# A minibinder for a Smittium SAM domain-containing protein

Target sequence: MTSENQIVKQTPQNELSSQPSIQQSYSKDPKSWTVDEVCAWVSSFPYLADLVPIFKSHSLDGHVLINYISNAVLREELGILAFGKRVRFLEALEALKWSIEMSSRCKSHPFLPTTPSSSHITN

Starting binder, 84 residues: SRRQRLRRVLRQLLRLLRQAPRRVRRALRRGIQQIERIIQRALRQGGEQEALRQVEQVMIQMFLQHPQFLKLGKRMSRIIDQAD

Predicted starting complex, target first:
């Protein structure tokens, strides 16, 4: 198990392969998340977990999350009247958008779709 | 230099760990310890460019879980992504 010196340092430059359909936190771009995946992400913040039923009832998938959510939408379409709750959610959303931006920049690789540390065959 | 960037990022993250509230500190510690191991290995054995990439990935994942520190995360990303 020793000497695994950055062996996975590779640039898959051949193809812009979309990620396989493997269910993980970052197995897909967040813009492609299903409603259930959006809700799993929201649930990872205990102080936001009570928003999950609202997001389910409004079919809020990743496309809607990334492209159409604003303070006004949260208040007016989703009925989230508590300003502090909206601010905390928008902070989490901004962090998520930051991660999308970082993944698409010159980070050299598309983010790794599934990185279970495959156990290496010994040399 | 890449080594200076790695050292700066580690110092900032260790400062965050010392100053963070206790509840958040335990969760941050796991991510910061992983980053520290990546950096220490690179400073000993080379591979600083890959270490910067790995550090940024762990840091992004960590701050996704703690959005209250997003401004620090963006600052750290700017350090990592400086020309070079």
């Amino acid at each position: 198990m020793t000497s695994e010196n950055q062996i996975v340092k590779q640039t898959p430059q051949n193809e812009l392969s979309s990620q396989p359909s493997i269910q993980q936190s970052y197995s897909k771009d967040p813009k492609s998340w299903t409603v259930d995946e959006v809700c799993a992400w929201v649930s990872s913040f205990p102080y936001l977990a009570d928003l999950v039923p609202i997001f389910k009832s409004h079919s809020l998938d990743g496309h809607v999350l990334i492209n159409y959510i604003s303070n006004a939408v949260l208040r007016e379409e989703l009925g989230i009247l508590a300003f502090g709750k909206r601010v905390r959610f928008l902070e989490a959303l901004e962090a998520l958008k930051w991660s999308i931006e970082m993944s698409s920049r010159c980070k050299s690789h598309p983010f790794l779709p599934t990185t279970p540390s495959s156990s290496h065959i010994t040399n | 230099s890449r080594r200076q960037r790695l050292r700066r990022v580690l110092r900032q993250l260790l400062r965050l760990l010392r100053q963070a509230p206790r509840r958040v500190r335990r969760a941050l510690r796991r991510g910061i310890q992983q980053i520290e191991r990546i950096i220490q290995r690179a400073l000993r054995q080379g591979g600083e460019q890959e270490a910067l990439r790995q550090v940024e990935q762990v840091m992004i994942q960590m701050f996704l879980q703690h959005p209250q520190f997003l401004k620090l995360g963006k600052r750290m990303s700017r350090i990592i992504d400086q020309a070079d």

The site on this Smittium protein is mostly helical. Binder helix 3 sets I60 against target W98, S99 and M102, and L64 against target Y26, A95 and S99. In the following loop, P67 meets target F45, E91 and A92. From binder helix 4, L70 covers target E94, A95 and W98, while K74 and D81 form salt bridges with target E94 and R105, respectively.

All structures and binding effects here are computed estimates, and only experiments could confirm them. Each mutant is built on the best design so far, called the working design, and compared with it.

## R53E

R53E is predicted to bind about as well as the starting design. R53, in helix 3, only grazes target S108, and glutamate finds no steady partner. The pose shifts, but there seems to be little contact to lose. Arginine stays.

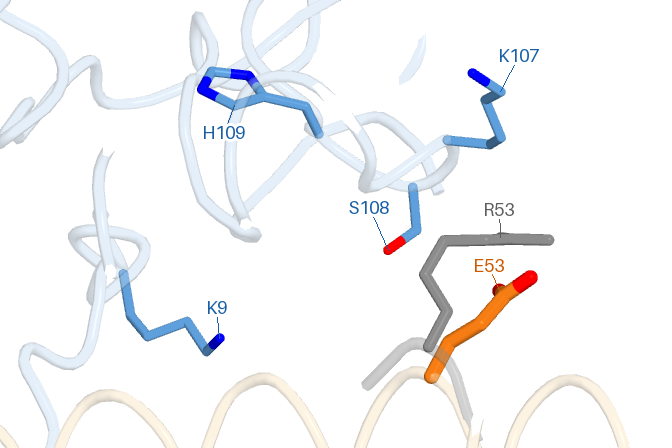
R53E near target K9, K107, S108 and H109, with the old side chain gray, the new one orange and target residues blue. Only one of the repeated predictions is pictured each time, with dashes for its possible hydrogen bonds; the text counts only contacts that most of the models share.

## D81N

The D81N mutant is predicted to bind worse. Asparagine resembles aspartate in size but lacks the charge for a salt bridge with target R105. That loss is a plausible cause, although the mutant cannot be placed reliably on the target.

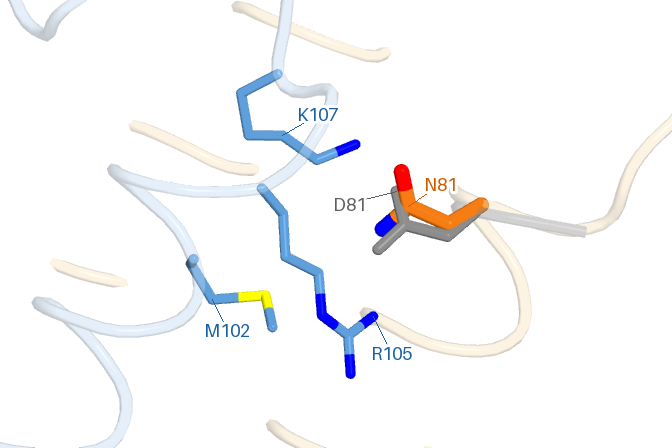
D81N laid onto the earlier pose, beside target M102, R105 and K107.

## Q65R

Q65R is expected to be a far stronger binder and becomes the working design. Both side chains, in helix 3, merely brush target F45. However, the pose shifts: binder M59 and F63 now rest against target W98, while binder L64 leaves target A95. The benefit may therefore be indirect, arising from better burial of the large tryptophan ring.

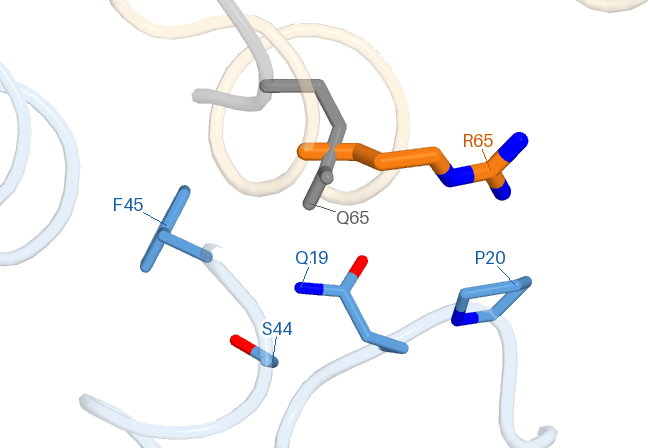
Q65R with target Q19, P20, S44 and F45.

## A27L/S77E

This pair is predicted to bind far worse, and its pose is uncertain. A27, in helix 2, has no steady target contact, whereas S77, in helix 4, hydrogen-bonds to target W98. A longer, charged glutamate may fit poorly there, but the two effects are not separated.

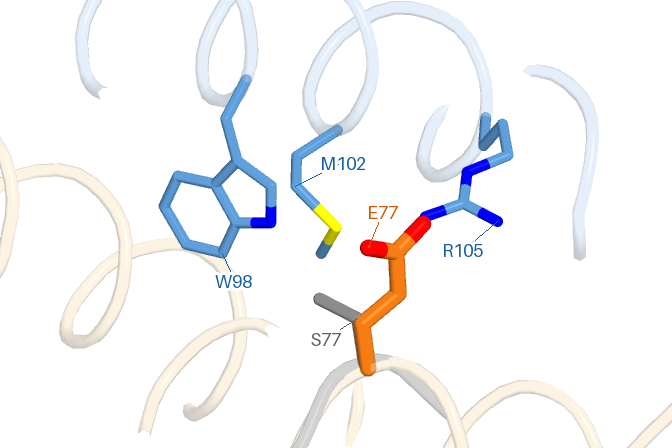
S77E laid onto the earlier pose, near target W98, M102 and R105.

## Q34R

Q34R is expected to be a much weaker binder. Neither side chain at this helix 2 position holds a contact with the target. The pose shifts, but the contacts do not explain the loss.

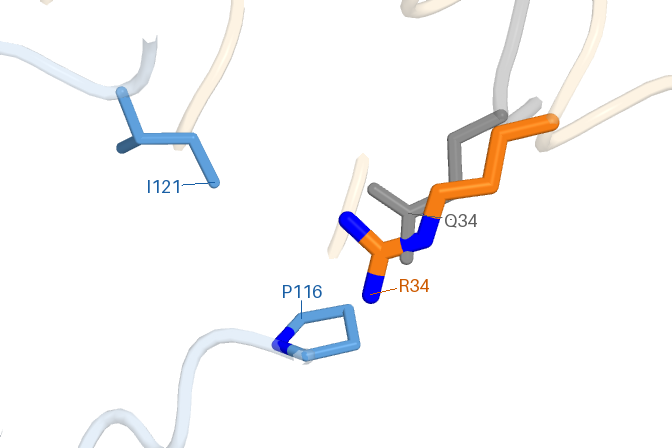
Q34R near target P116 and I121, with the old binder laid onto the new pose.

## Q57A/R65I

With Q57A/R65I, the design is predicted to bind far worse. Beforehand, Q57 and R65 of helix 3 lightly touch target Y26 and F45, respectively; afterwards, no reliable pose emerges. Both mutations replace a long polar side chain with a shorter nonpolar one, and either could be responsible.

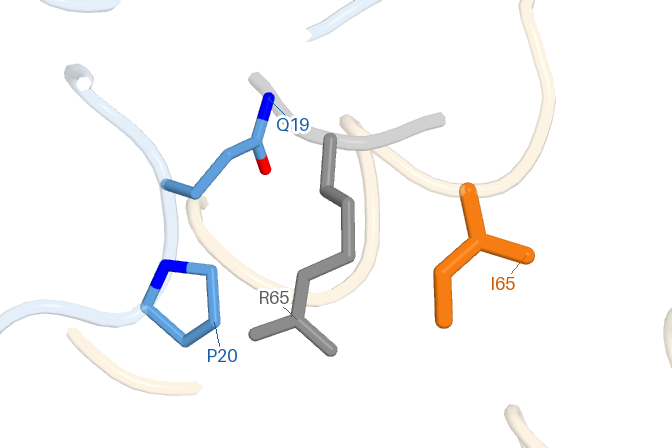
R65I laid onto the earlier pose, with target Q19 and P20.

## A27L/F69Q

A27L/F69Q is predicted to bind better, and both mutations carry forward. Neither position 27 in helix 2 nor position 69 in the loop engages the target steadily, before or after, so contacts offer no explanation. Since leucine is tolerated here, S77E becomes the likelier cause of the earlier A27L/S77E loss.

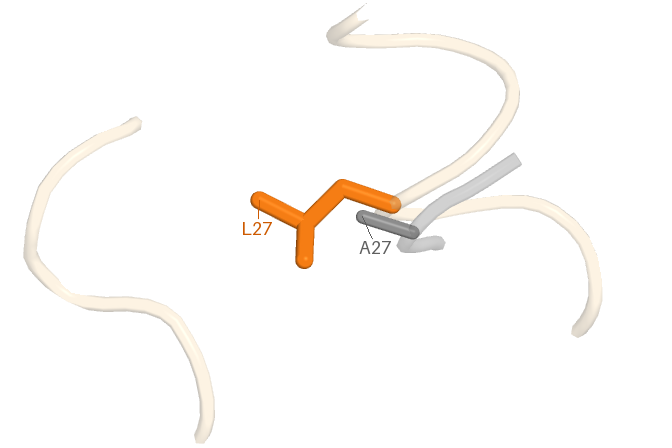
A27L, with no target residue close enough to be drawn.

## R65K/L70F

This mutant is expected to be a far weaker binder. K65 loses arginine's slight contact with target F45. F70 keeps leucine's partners, target E94, A95 and W98, and adds E91, but the binder adopts a different pose. The bulky ring may not fit the original arrangement, though R65K could also contribute. Touching more residues does not guarantee a better fit.

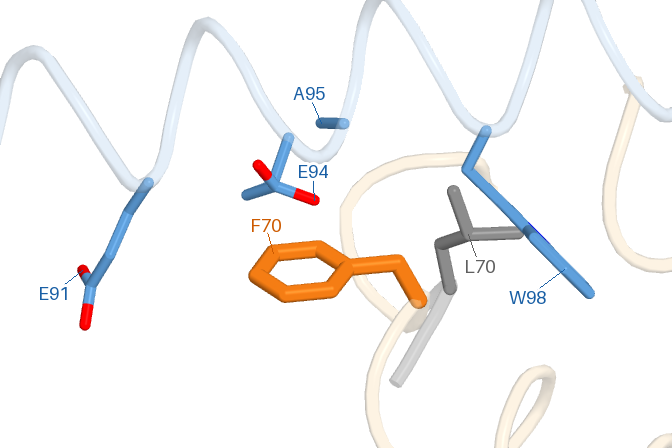
L70F with target E91, E94, A95 and W98, the old binder laid onto the new pose.

## Q49L/D81E

Predicted binding is essentially unchanged by Q49L/D81E, and neither mutation is kept. Position 49, in helix 3, stays off the interface. D81 has no steady contact in the current working design, while the longer E81 lies against target R105 and forms a salt bridge. Such a pairing may add little when water competes for both charges.

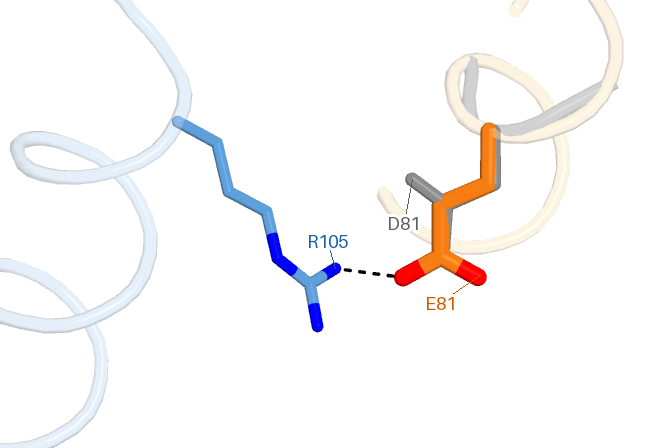
D81E beside target R105, with the old binder laid onto the new pose.

## Q49M/I60M

Q49M/I60M is predicted to bind much worse. Position 49 again has no steady partner. I60 contacts target W98 and M102, but M60 keeps only M102, which binder M59 also reaches in the shifted pose. Branched isoleucine may brace this patch better than flexible methionine, although its effect is not isolated.

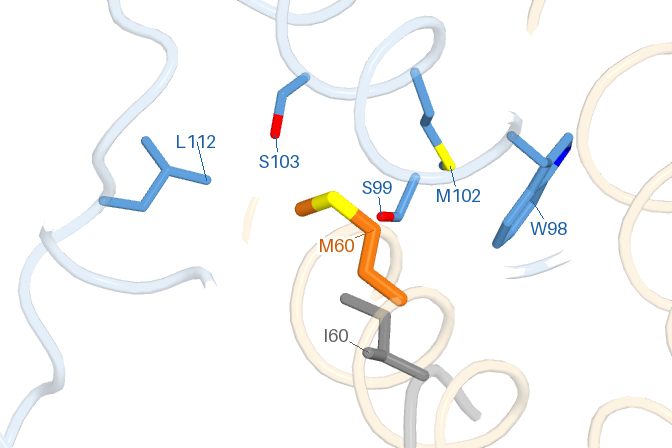
I60M among target W98, S99, M102, S103 and L112.

## Q12E/E56M

Q12E/E56M is expected to be a stronger binder and becomes the working design. Position 12, in helix 1, makes no steady contact in either form. In helix 3, the unengaged E56 gives way to a methionine that lies across target M102, R105 and C106 as the pose shifts. Extended hydrophobic packing is a reasonable explanation, but Q12E may share the credit.

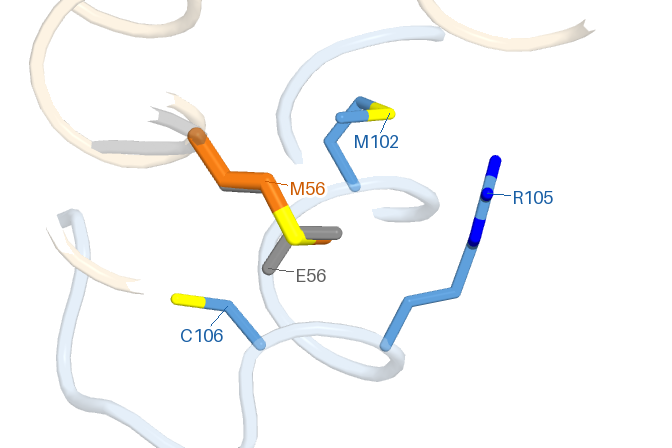
E56M with target M102, R105 and C106, the old binder laid onto the new pose.

## R30M/I60N

R30M/I60N is predicted to bind worse. Position 30, in helix 2, remains off the interface. I60 now sits against target M102 and S103; asparagine instead meets target Y26 and S99 and hydrogen-bonds to S99 and S103. Those bonds may not repay the lost nonpolar contact and the cost of stripping water from an amide, though R30M is not ruled out.

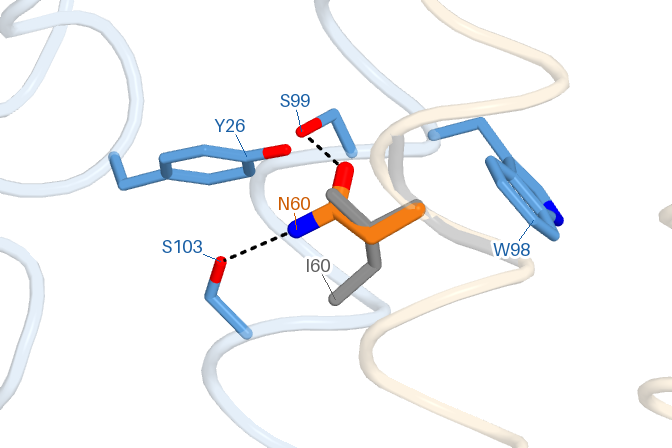
I60N with target Y26, W98, S99 and S103, the old binder laid onto the new pose.

## M59L/R65W

This helix 3 pair is expected to give a weaker binder. L59 only skims target W98, where methionine packs, and W65 settles against target S44 rather than brushing F45. In the shifted pose, binder I60 gains target S99, binder L64 loses it, and binder S77 loses its hydrogen bond to target W98. A looser hold on that tryptophan may explain the result.

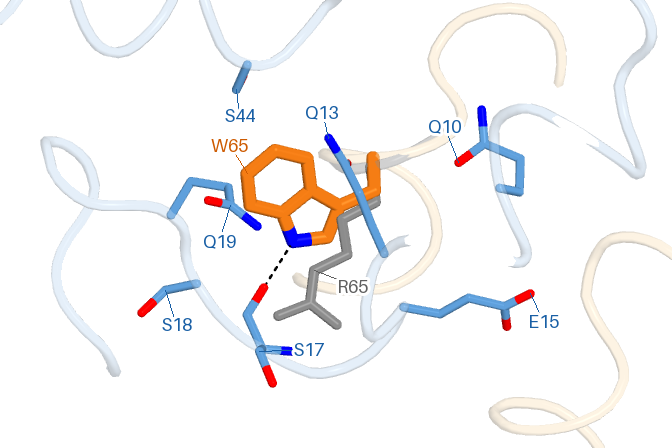
R65W near target Q19, S44 and their neighbors, with the old binder laid onto the new pose.

## M56G/F63Y

M56G/F63Y is predicted to bind far worse. Glycine gives up the packing against target M102, R105 and C106, leaving a glancing contact with target F111, and may also destabilize helix 3. Y63 still meets target W98 in the shifted pose. The contacts point toward M56G without clearing tyrosine's added hydroxyl.

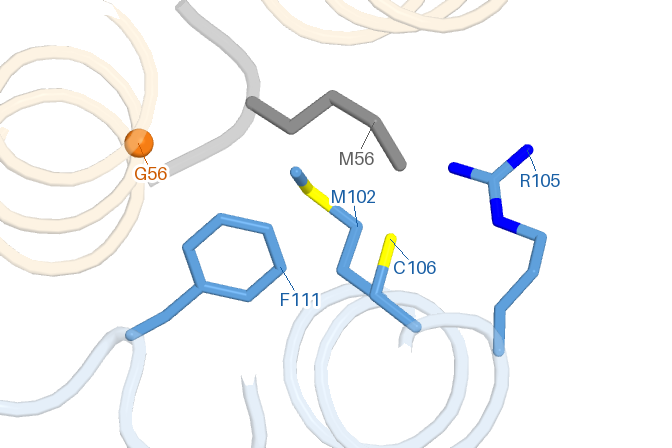
M56G with target M102, R105, C106 and F111.

## L70M/S77Y

A much weaker binder is expected from L70M/S77Y. M70 retains target A95 and W98 but loses E94. Y77 trades serine's hydrogen bond to target W98 for packing against target M102 and R105 and a hydrogen bond to R105. The pose shifts, perhaps to accommodate the large ring, and either mutation could disturb the seating of helix 4.

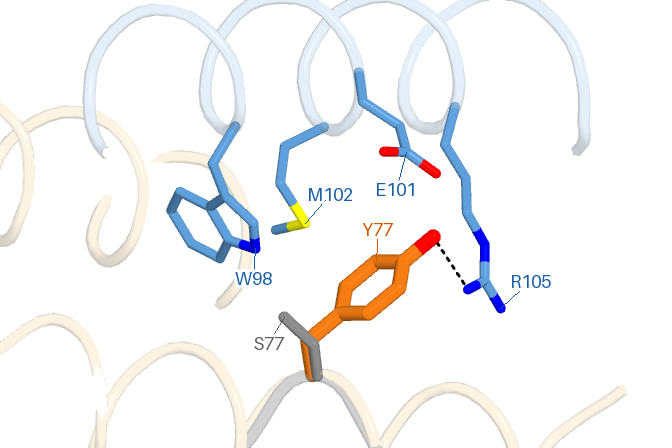
S77Y with target W98, E101, M102 and R105, the old binder laid onto the new pose.

## Q61R/L70Q

Q61R/L70Q is predicted to bind far worse. Position 61, in helix 3, has no steady contact either way. In a shifted pose, Q70 keeps target E94 and hydrogen-bonds to the backbone of target E91, but loses A95 and W98. A polar amide probably replaces leucine poorly on that nonpolar surface, though Q61R may matter too.

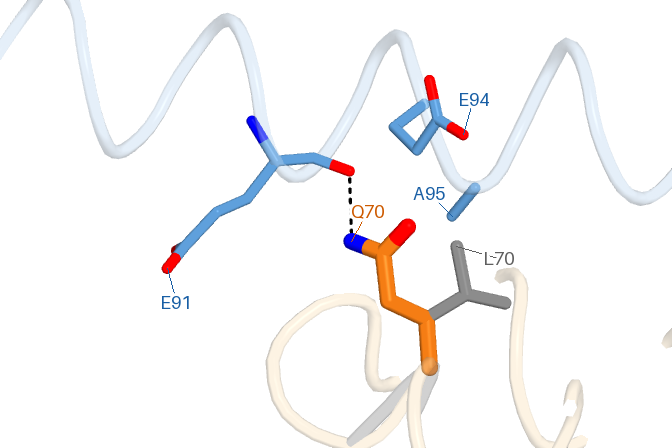
L70Q with target E91, E94 and A95, the old binder laid onto the new pose.

## I60E

I60E is expected to be a far weaker binder. Glutamate contacts target S99 in place of M102 and S103. As the pose shifts, binder L64 leaves target S99 and binder S77 loses its hydrogen bond to target W98. A charge within this largely nonpolar patch appears to disrupt the surrounding interface.

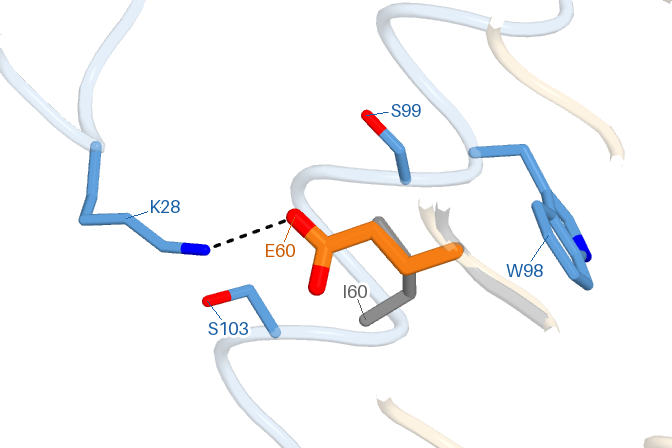
I60E with target K28, W98, S99 and S103, the old binder laid onto the new pose.

## The final design

The best design carries Q12E/A27L/E56M/Q65R/F69Q and is predicted to bind far better than the start, with a confidently modelled interface.

Final sequence: SRRQRLRRVLRELLRLLRQAPRRVRRLLRRGIQQIERIIQRALRQGGEQEALRQVMQVMIQMFLRHPQQLKLGKRMSRIIDQAD

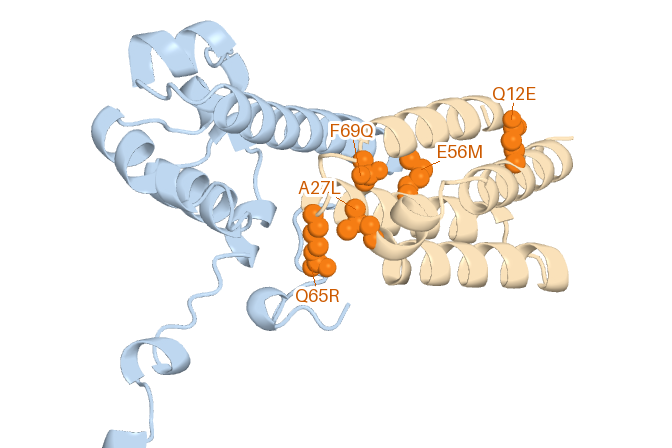
The final complex, with the target pale blue, the binder pale orange and side chains that differ from the start as orange spheres.

## What this target wants from a binder

The predictions favor a hydrophobic face fitted around target W98 and M102. Binder M59, F63 and L70 gather around target W98, with L70 also covering E94 and A95. Binder I60 meets target M102 and S103, and the long M56 extends the patch to target R105 and C106. Binder L64 rests on target L96 and S99, and binder P67 on target F45, E91 and A92.

Polar contacts border this face. The binder's small S77 hydrogen-bonds to target W98, positive K74 pairs with target E94, and an acidic residue at 81, either aspartate or glutamate, suits target R105. The predictions also favor arginine at binder position 65 and the L27/Q69 pair, despite little or no direct contact.

The changes to avoid are a negative charge at binder position 60, a neutral amide at 81 and, for unclear reasons, arginine at 34. With less certainty, because the evidence comes from paired mutations, the predictions also disfavor replacing I60 or L70, enlarging S77, or removing the side chain at 56.